# Mutating an antibody Fv against cell division protein SepF

The target is cell division protein SepF from environmental samples, possibly a single domain of it: MIVHRAVLDDITGIPDILDWLSDGDIVILEMSRLLTAETELKMAVDKIQSFVEADMAGEVIRLGQSRLLLLPSTFDISEGESFAY

The starting Fv, with its heavy chain (HC) and light chain (LC) each numbered sequentially: VH: QVQLVQSGAEVKKPGASVKVSCRASGYTFSISLISWVRQAPGQGLEWMGWIRLKRGTADYSQKLQGRVTMTTDTSTNTVYMELRTLQSDDTAVYYCARHGSPGVRLEGEEDPYVWGQGTTVTVSS VL: DVVMTQSPLSLPVTLGQPASISCRSSQSLLKSNGSYLLNWFQQGPGQSPRRLIYKASNRASGVPDRFSGSGSGTDFTLKISRVEAEDVGVYYCMQDFQTPYTFGGGTKVEIK

Predicted structure:
């Protein structure tokens, strides 16, 4: 199991990220190169969320303004809202 | 360190097919693609297409579309390139090269580009 | 397809002297992230290619600092500040801006 510290330069890099997650690895994804390309950033985030959360039952967590933490389905998140009943 | 080891030289007649293997060993976290590049004797490099190791999806140069098929065997970490309906101008050294896509990289690192040793394919009558 | 044009086709050089190789693309190689997706490879006699330069100006790991790449838009240059005997071989530019990836025709560097 690996934690990948990756930089997304454009949406053509998303399949590599999905392959890493399919291996059961964790991805910390820096997207600062896309912050000024709002349409491409939205497309990238939407595609990542759809695959990770909808297709593989993983988690997408925002880390600050420009990064995502991507978790495969074998991991759970401990956070206040998830455990506040 | 990633190493790519290719299958041995082949001699074929016109009209036959050839299937070249490329086995990846070692480990790199950023490399997901195998490109195939050929070089005819005394000539330059020609990109043939690529295949994504894990998913097995391929994209071929239009010149070779219909004659080339690339496949993976994930159990052995091996990629195959098959070229059908061989002609004499298909005589070349065939290289595999493993690399990541240009759209993503590991933070602080270049995206490595690793070549196999090449496989000579000779097509003669 | 993106056409890559290299010059010269043959480059005889004297040991210790500089060398310069030109590569021109039929369209801009500039990505939205500000990088030019242009690579330089060297192929020694009887050997597989190896990458020297990526993204137009970045040296690959293990490449001596006598190699440098520059350029923008459609015009790119590889320079060797002082040619050594091990630098003989054929040099190729390649664009990975869009598929199909395409190579220049090659520049043969030889010691005169």
């Amino acid at each position: 199991m690996i934690v990948h510290r990756a930089v997304l330069d454009d949406i053509t890099g998303i399949p590599d990220i999905l392959d890493w997650l399919s291996d059961g690895d964790i991805v910390i994804l820096e997207m600062s190169r896309l912050l000024t390309a709002e349409t491409e950033l939205k497309m990238a985030v939407d595609k990542i969320q759809s695959f990770v959360e909808a297709d593989m039952a993983g988690e997408v967590i925002r880390l600050g303004q420009s990064r995502l933490l991507l978790l495969p389905s074998t991991f759970d998140i401990s956070e206040g809202e998830s455990f506040a009943y | 360190q990633v190493q790519l080891v290719q299958s041995g030289a082949e001699v074929k007649k016109p009209g036959a097919s050839v299937k070249v293997s490329c086995r990846a060993s070692g480990y790199t976290f950023s490399i997901s693609l195998i490109s195939w590049v050929r070089q005819a004797p005394g000539q330059g490099l020609e990109w043939m297409g690529w295949i994504r190791l894990k998913r097995g999806t391929a994209d071929y140069s239009q010149k070779l579309q219909g004659r080339v098929t690339m496949t993976t065997d994930t159990s052995t970490n091996t990629v195959y390139m098959e070229l059908r309906t061989l002609q004499s101008d298909d005589t070349a050294v065939y290289y595999c090269a493993r690399h990541g896509s240009p759209g993503v990289r590991l933070e602080g690192e270049e995206d490595p580009y690793v070549w196999g040793q090449g496989t000579t394919v000779t097509v003669s009558s | 397809d993106v056409v890559m044009t290299q010059s010269p086709l043959s480059l005889p050089v004297t040991l210790g002297q500089p060398a310069s190789i030109s590569c021109r693309s039929s369209q801009s190689l500039l990505k939205s992230n500000g990088s030019y997706l242009l690579n330089w490879f060297q192929q020694g006699p009887g050997q597989s290619p190896r990458r020297l330069i990526y993204k137009a100006s970045n040296r690959a790991s293990g490449v001596p600092d006598r190699f440098s790449g520059s350029g923008s838009g459609t015009d790119f240059t590889l320079k060797i500040s002082r040619v050594e005997a091990e630098d003989v071989g054929v040099y190729y530019c390649m664009q990975d801006f869009q598929t199909p990836y395409t190579f220049g025709g090659g520049t043969k560097v030889e010691i005169k």

Every structure and outcome here is a computational prediction, and none comes from an experiment.

## Trial 1: HC Phe29Leu and HC Ser101Tyr

What happens to binding in this variant?

Result: It likely goes down. In CDR-H1, Phe29 lies against target Ile2 and His4 and makes a backbone hydrogen bond to Trp20, while leucine keeps none of this. In CDR-H3, Tyr101 trades serine's hydrogen bond with target Asp16 for packing against Asp16 and Trp20. Either loss could matter, and the starting design stays.

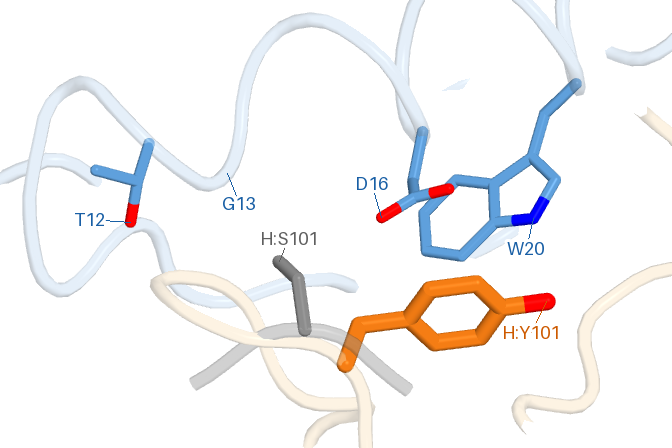
HC Ser101Tyr near target Asp16 and Trp20, with the old side chain gray, the new one orange and target residues blue. Throughout, dashed lines are the polar contacts of just the one model drawn; the text goes by what most predictions agree on, which may be fewer bonds.

## Trial 2: HC Ser30Asp and HC Leu106Ile

What do you predict for target engagement?

Result: Probably stronger engagement. Both original residues only graze the target. Now HC Asp30 hydrogen-bonds to target Trp20 and HC Ile106 rests against it, plausibly suiting a ring that offers both an NH donor and a greasy face. HC Ile31 also gains contact with target Asp16. Both mutations carry forward.

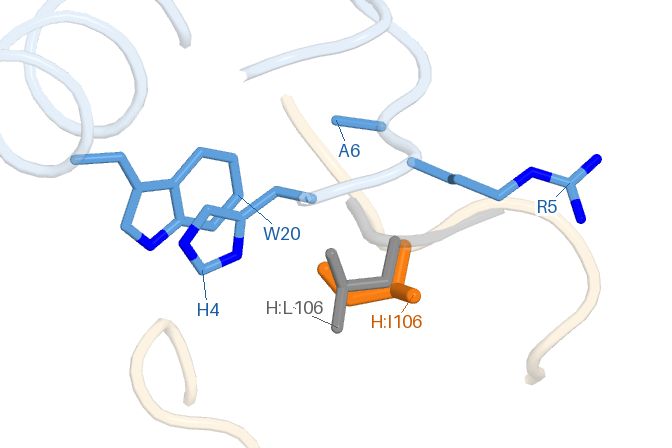
HC Leu106Ile with target His4, Arg5, Ala6 and Trp20.

## Trial 3: HC Arg52Trp, HC Glu107Phe and LC Ser32Trp

Should these mutations be avoided?

Result: As a set, yes; predicted binding drops sharply. In the best design so far, HC Arg52 forms a salt bridge with target Asp16, HC Glu107 pairs with target Arg5 and Arg67, and LC Ser32 hydrogen-bonds to target Glu40. Swapping these polar groups for aromatics leaves no reliable model of the complex, so the culprit is unclear.

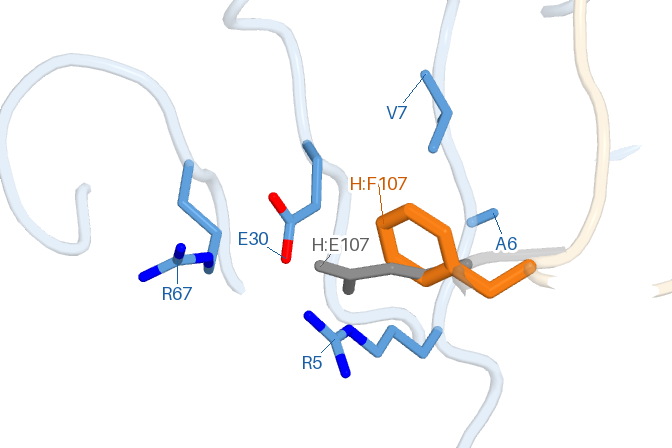
HC Glu107Phe with target Arg5, Val7, Glu30 and Arg67.

## Trial 4: HC Pro102Thr and HC Glu107Trp

How does binding respond to these CDR-H3 mutations?

Result: It likely falls a long way. Proline only brushes target Thr12 and Gly13, whereas Thr102 hydrogen-bonds to them and to Asp16, though HC Ser101 loses its own Asp16 bond. Trp107 keeps the backbone bond to target Arg5 but replaces salt bridges with packing. The new contacts may not repay a more flexible loop or a bulky ring between arginines.

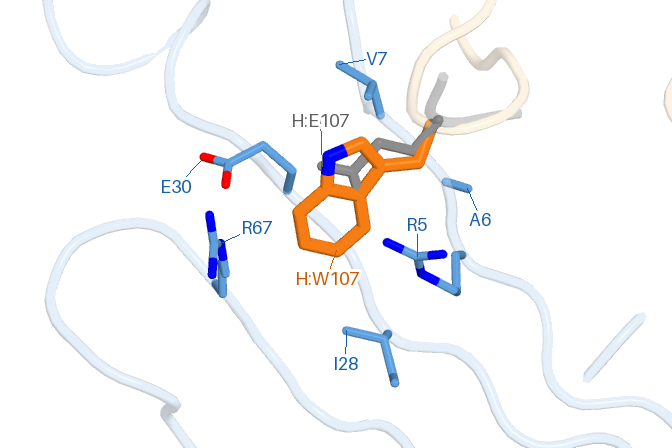
HC Glu107Trp with target Arg5, Ala6, Val7 and Arg67.

## Trial 5: LC Ser32Ile and LC Asn33Trp

What is the consequence for target engagement?

Result: Probably much weaker engagement. In CDR-L1, Ser32 hydrogen-bonds to target Glu40, while Asn33 bonds to the backbone of target Asp9 and touches Arg33. Ile32 makes no lasting contact, and Trp33 lies against Glu40 instead. This charged patch seems to prefer the small polar pair.

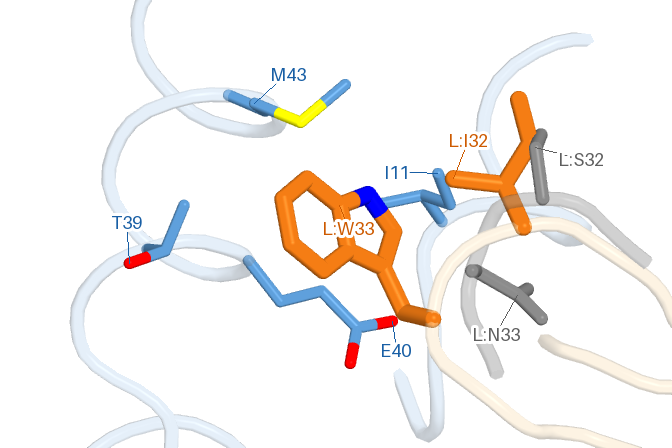
LC Ser32Ile and Asn33Trp near target Thr39, Glu40 and Met43, with the old binder overlaid on the new pose.

## Trial 6: HC Pro102Lys and HC Gly103Tyr

Are these mutations worth avoiding?

Result: Together, yes; modelled binding falls steeply. HC Gly103 makes backbone-to-backbone hydrogen bonds with target Asp9 and Asp10, and HC Pro102 skims target Thr12 and Gly13. The variant cannot be placed with confidence. Such a close backbone approach may leave little room for large side chains.

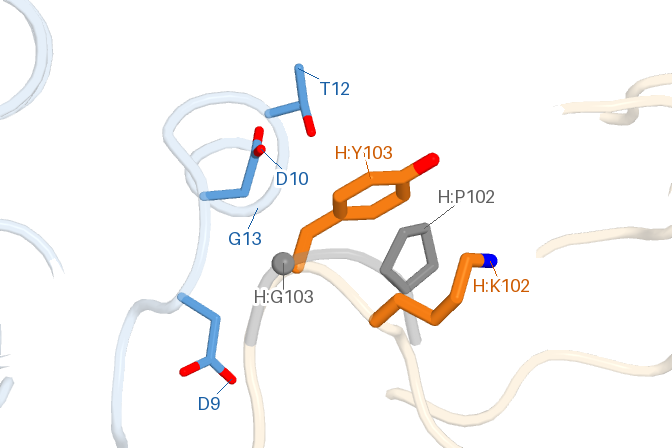
HC Pro102Lys and Gly103Tyr with target Asp9, Asp10, Thr12 and Gly13.

## Trial 7: HC Asp30Leu, HC Arg55Asp and HC Ile106Asn

What happens to binding with these replacements?

Result: It likely goes down sharply. Leu30 cannot keep the hydrogen bond to target Trp20, and Asn106 leaves that ring, only grazing target Arg5. In CDR-H2, Asp55 loses arginine's salt bridge with target Asp19, as expected when an acid faces an acid. Any of these losses could contribute.

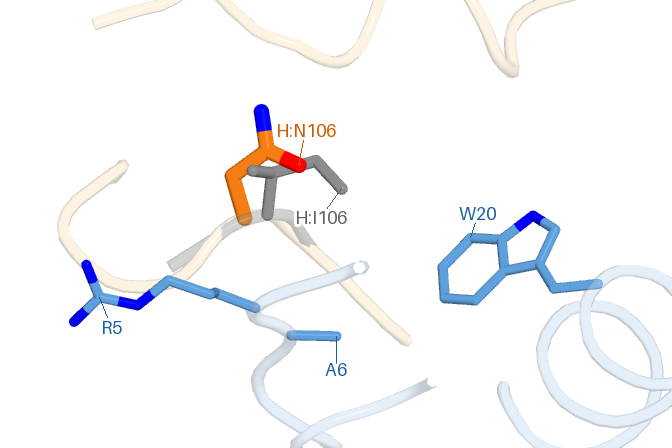
HC Ile106Asn with target Arg5, Ala6 and Trp20.

## Trial 8: HC Arg55Lys, HC Gly103Lys and HC Glu107Leu

What would you expect for target engagement?

Result: Probably far weaker engagement. The original residues hold target Asp19, the Asp9–Asp10 backbone and the Arg5 region, respectively. The variant yields no trustworthy pose in which to compare contacts. As in trial 6, a side chain at HC 103 is a suspect, but it is not tested alone.

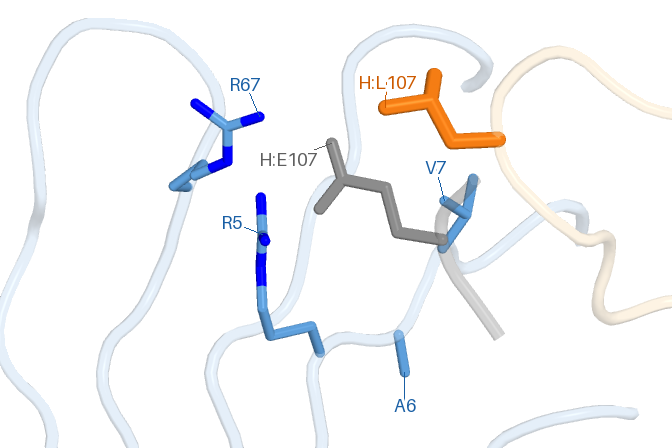
HC Glu107Leu near target Arg5, Val7 and Arg67, with the variant overlaid on the earlier design's pose.

## Trial 9: HC Val104Ile and LC Ser35Asp

Should this pair be avoided?

Result: No, it boosts predicted binding. HC Val104 sits against target Gly13, Asp16 and Ile17. Isoleucine, a carbon larger, also reaches Ala6 and Trp20, apparently filling the space between strand and helix. LC Asp35 turns a faint contact with target Arg33 into a salt bridge, despite lying near the like-charged Asp9. Both mutations join the best design so far.

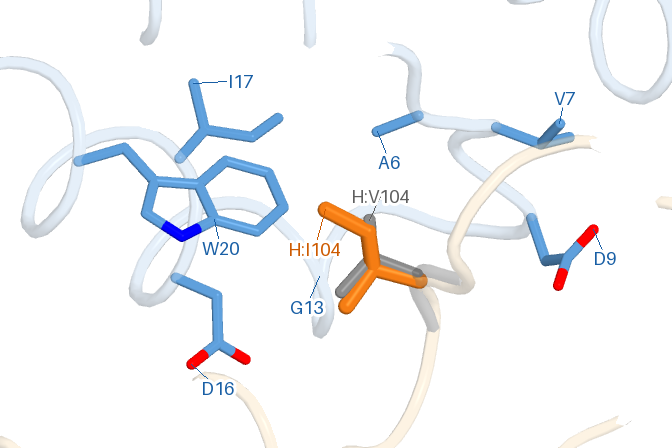
HC Val104Ile with target Ala6, Gly13, Asp16, Ile17 and Trp20.

## Trial 10: HC Ser32Asp, LC Ser32Ala and LC Tyr101Trp

Where does binding go in this variant?

Result: It likely stays put. HC 32 and LC 101 make no sustained target contact before or after. LC Ala32 gives up the hydrogen bond to target Glu40 but stays against that residue, suggesting the bond is dispensable. These mutations are not kept.

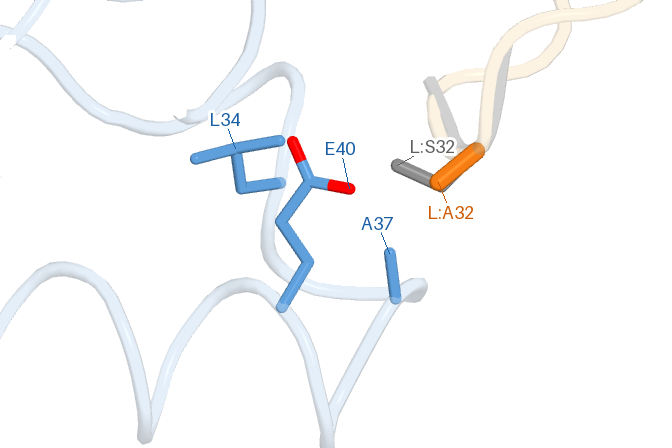
LC Ser32Ala with target Leu34, Ala37 and Glu40.

## Trial 11: HC Asp30Asn and HC Pro102Ser

What do these mutations mean for target engagement?

Result: Probably weaker engagement. Asn30 still touches target Trp20 but loses the hydrogen bond, and Ser102, like proline, makes only glancing contacts. Elsewhere, HC Arg55 loses its salt bridge with target Asp23, and LC Lys31 its packing against target Asp10. Removing proline may loosen CDR-H3, though the two effects cannot be separated.

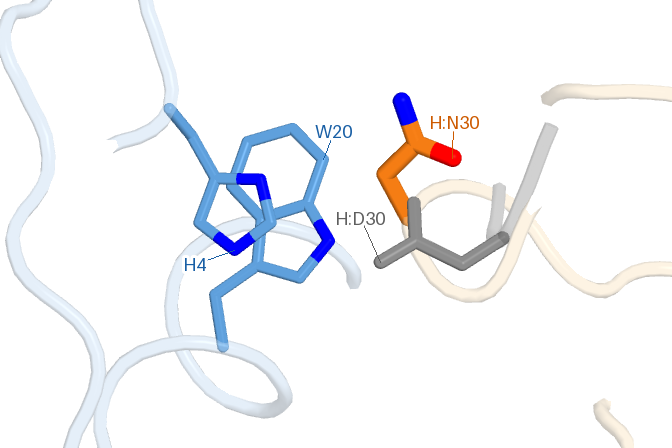
HC Asp30Asn with target His4 and Trp20.

## Trial 12: HC Arg55Lys and HC Ile104Arg

Should a designer avoid these?

Result: Together, yes; predicted binding drops heavily. Lys55 keeps the salt bridge to target Asp19 but loses arginine's bonds to Asp23 and the Asp19 backbone. Arg104 loses contact with target Ala6 and Asp16 and puts a charge beside Ile17 and Trp20, which is probably costly. HC Asp30 also lets go of target Trp20.

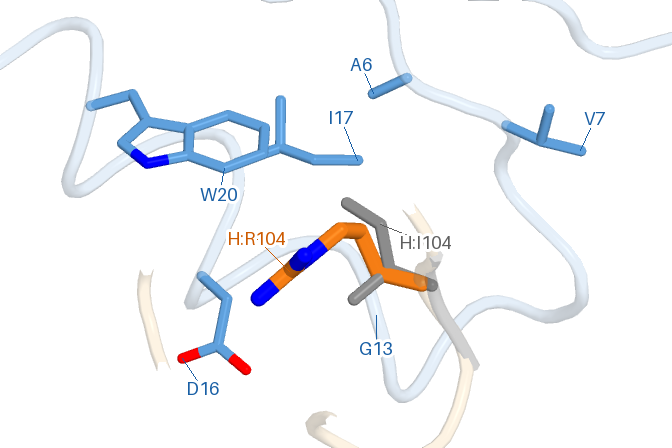
HC Ile104Arg with target Ala6, Gly13, Asp16, Ile17 and Trp20.

## Trial 13: LC Asn33Ile and LC Asp35Ala

What do these CDR-L1 mutations do to binding?

Result: It likely goes down. Ile33 stays close to target Asp9 and Arg33 but lacks the hydrogen bonds Asn33 makes there. Ala35 loses the salt bridge with target Arg33. As in trial 5, nonpolar replacements seem poorly matched to this charged surface.

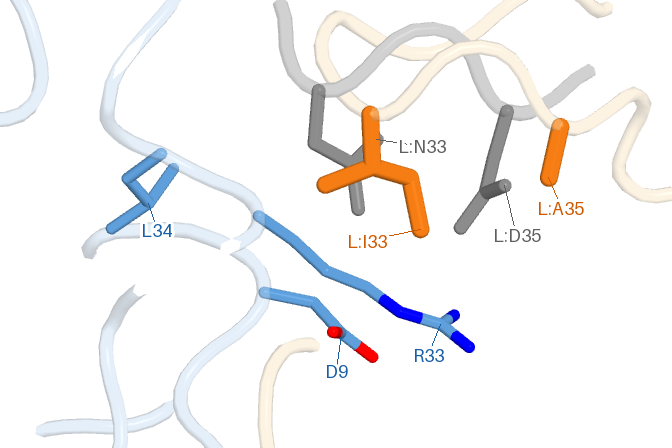
LC Asn33Ile and Asp35Ala with target Asp9, Arg33 and Leu34.

## Trial 14: HC Asp30Tyr and HC Ser101Arg

What is your prediction for target engagement?

Result: Probably much weaker engagement. Tyr30 leaves target Trp20 for Ile2, and HC Ile31 loses its hold on target Asp16 and Trp20. Arg101 replaces serine's hydrogen bond to target Asp16 with a salt bridge. That looks attractive, but the larger side chains may displace CDR-H1 from the target's helix.

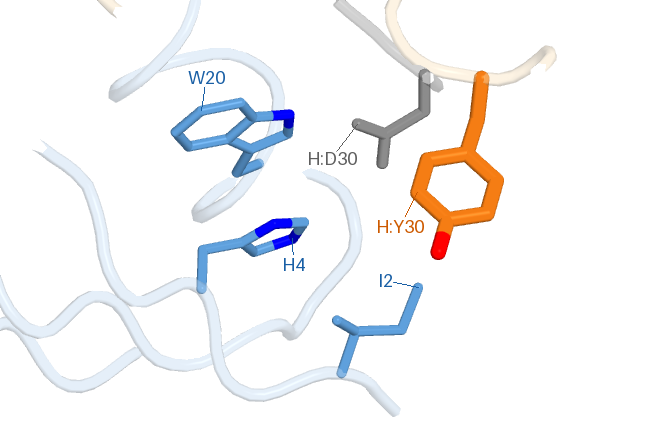
HC Asp30Tyr with target Ile2, His4 and Trp20.

## Trial 15: HC Arg52Lys, HC Ser101Ala and HC Ile104Trp

Is this combination one to avoid?

Result: Yes, computed binding drops. Lys52 preserves the salt bridge with target Asp16, while Ala101 loses its hydrogen bond there. Trp104 adds a bond to Asp16 but no longer reaches target Ala6 or Ile17, and HC Asp30 loses target Trp20. The ring may be too broad for the space isoleucine fills.

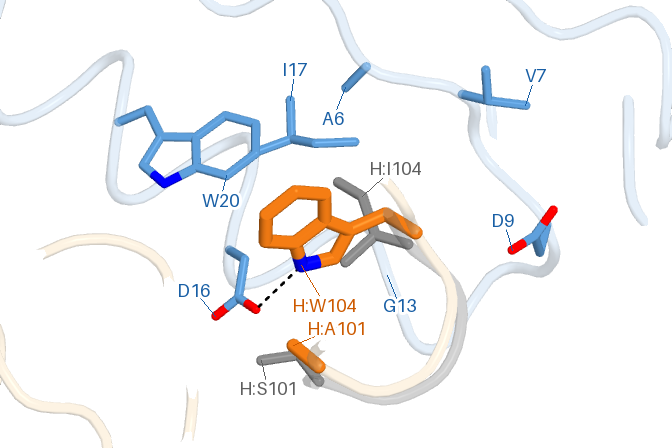
HC Ile104Trp and Ser101Ala with target Ala6, Asp16, Ile17 and Trp20.

## Trial 16: HC Glu107Val and LC Tyr36Asn

What happens to binding here?

Result: It likely stays about the same. HC Val107 loses the salt bridges with target Arg5 and Arg67, yet keeps the backbone bond to Arg5 and nestles against Arg5 and Ala6. LC 36 has no stable target contact either way. Valine suits strands, so backbone pairing may matter more here than charge. Neither mutation is kept.

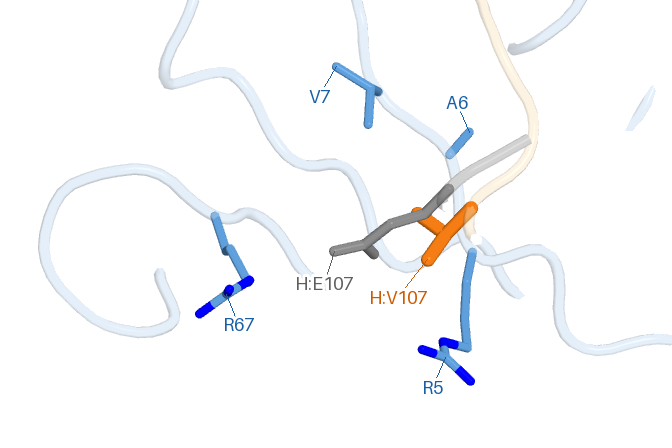
HC Glu107Val with target Arg5, Ala6, Val7 and Arg67.

## Trial 17: HC Phe29Ser, HC Asp30Glu and HC Gly100Asn

What follows for target engagement?

Result: Probably stronger engagement. The longer Glu30 lies against target His4 as well as Trp20, though without aspartate's hydrogen bond. HC Phe29 has by now left the interface, and neither Ser29 nor HC 100, old or new, holds the target. The contacts do not clearly explain the gain. All three mutations carry forward.

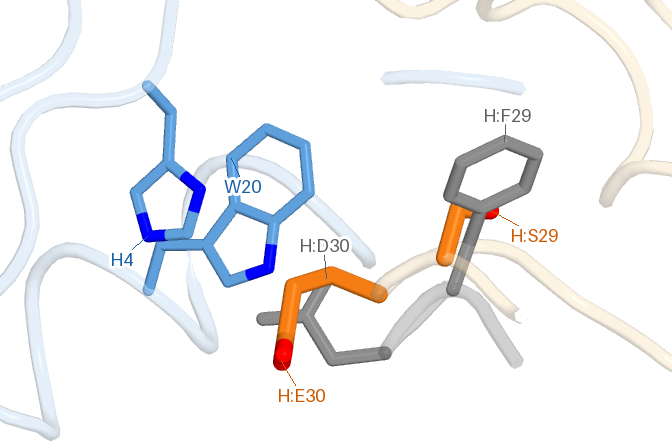
HC Asp30Glu and Phe29Ser with target His4 and Trp20.

## Trial 18: HC Glu30Ser, HC Ile104Val and HC Ile106Leu

Should these returns to the starting residues be avoided?

Result: Not necessarily; they are predicted to be neutral. Ser30 loses target His4 but hydrogen-bonds to Trp20. Val104 loses only target Ala6, and Leu106 settles against Trp20, which Ile106 by now merely brushes. These trades may cancel, which cautions against crediting earlier gains to these positions alone. The reversions are not kept.

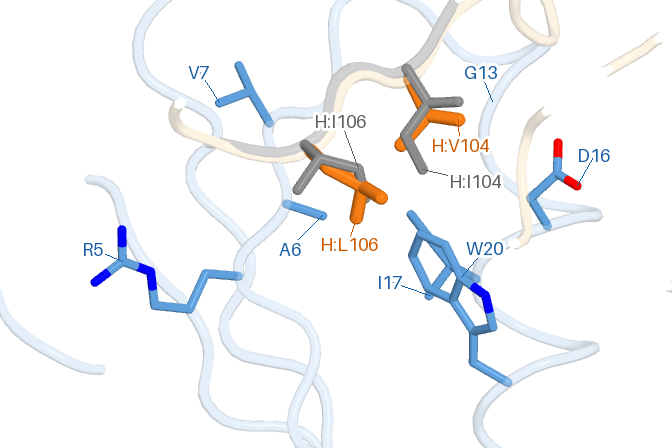
HC Ile104Val and Ile106Leu with target Arg5, Ala6, Ile17 and Trp20.

## The best design

The trial 17 design is best overall, with a confidently modelled interface and much stronger predicted binding than the start. It carries HC Phe29Ser, Ser30Glu, Gly100Asn, Val104Ile and Leu106Ile, plus LC Ser35Asp.

Its sequence is: VH: QVQLVQSGAEVKKPGASVKVSCRASGYTSEISLISWVRQAPGQGLEWMGWIRLKRGTADYSQKLQGRVTMTTDTSTNTVYMELRTLQSDDTAVYYCARHNSPGIRIEGEEDPYVWGQGTTVTVSS VL: DVVMTQSPLSLPVTLGQPASISCRSSQSLLKSNGDYLLNWFQQGPGQSPRRLIYKASNRASGVPDRFSGSGSGTDFTLKISRVEAEDVGVYYCMQDFQTPYTFGGGTKVEIK

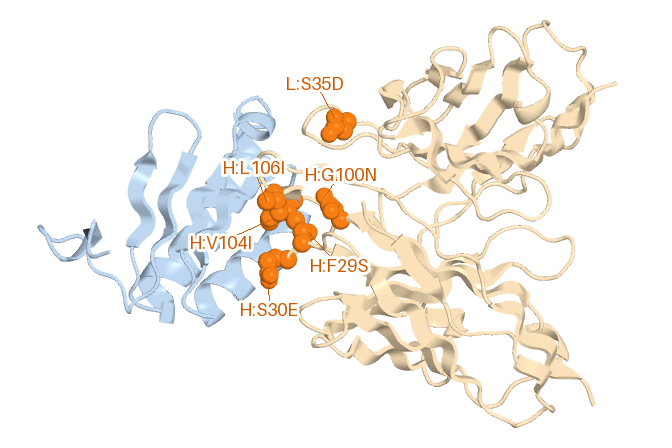
The final complex, with the target pale blue, the binder pale orange and side chains that differ from the start as orange spheres.

## What SepF wants from a binder

The predictions favor a CDR-H3 whose backbone follows the target's strand and adjoining loop: HC 107 bonds to target Arg5, HC Arg105 to Val7, and HC Gly103 to Asp9 and Asp10. They favor keeping HC Pro102 and Gly103, with isoleucine or valine at HC 104 against target Ile17 and Trp20. HC 107 accepts glutamate or valine.

On the target's acidic helix, they favor HC Arg52 and Ser101 at Asp16, and HC Arg55 at Asp19 and Asp23. Beside target Trp20, glutamate, aspartate or serine suits HC 30, and isoleucine or leucine suits HC 106. Around target Arg33, they favor polar LC Asn33 and acidic LC Asp35.

They disfavor large side chains at HC 101–103, arginine or tryptophan at HC 104, aromatics at HC 30 or 107, an acid at HC 55, and hydrophobic residues at LC 33. Every trial combines mutations, so these preferences are inferences from the combinations tried.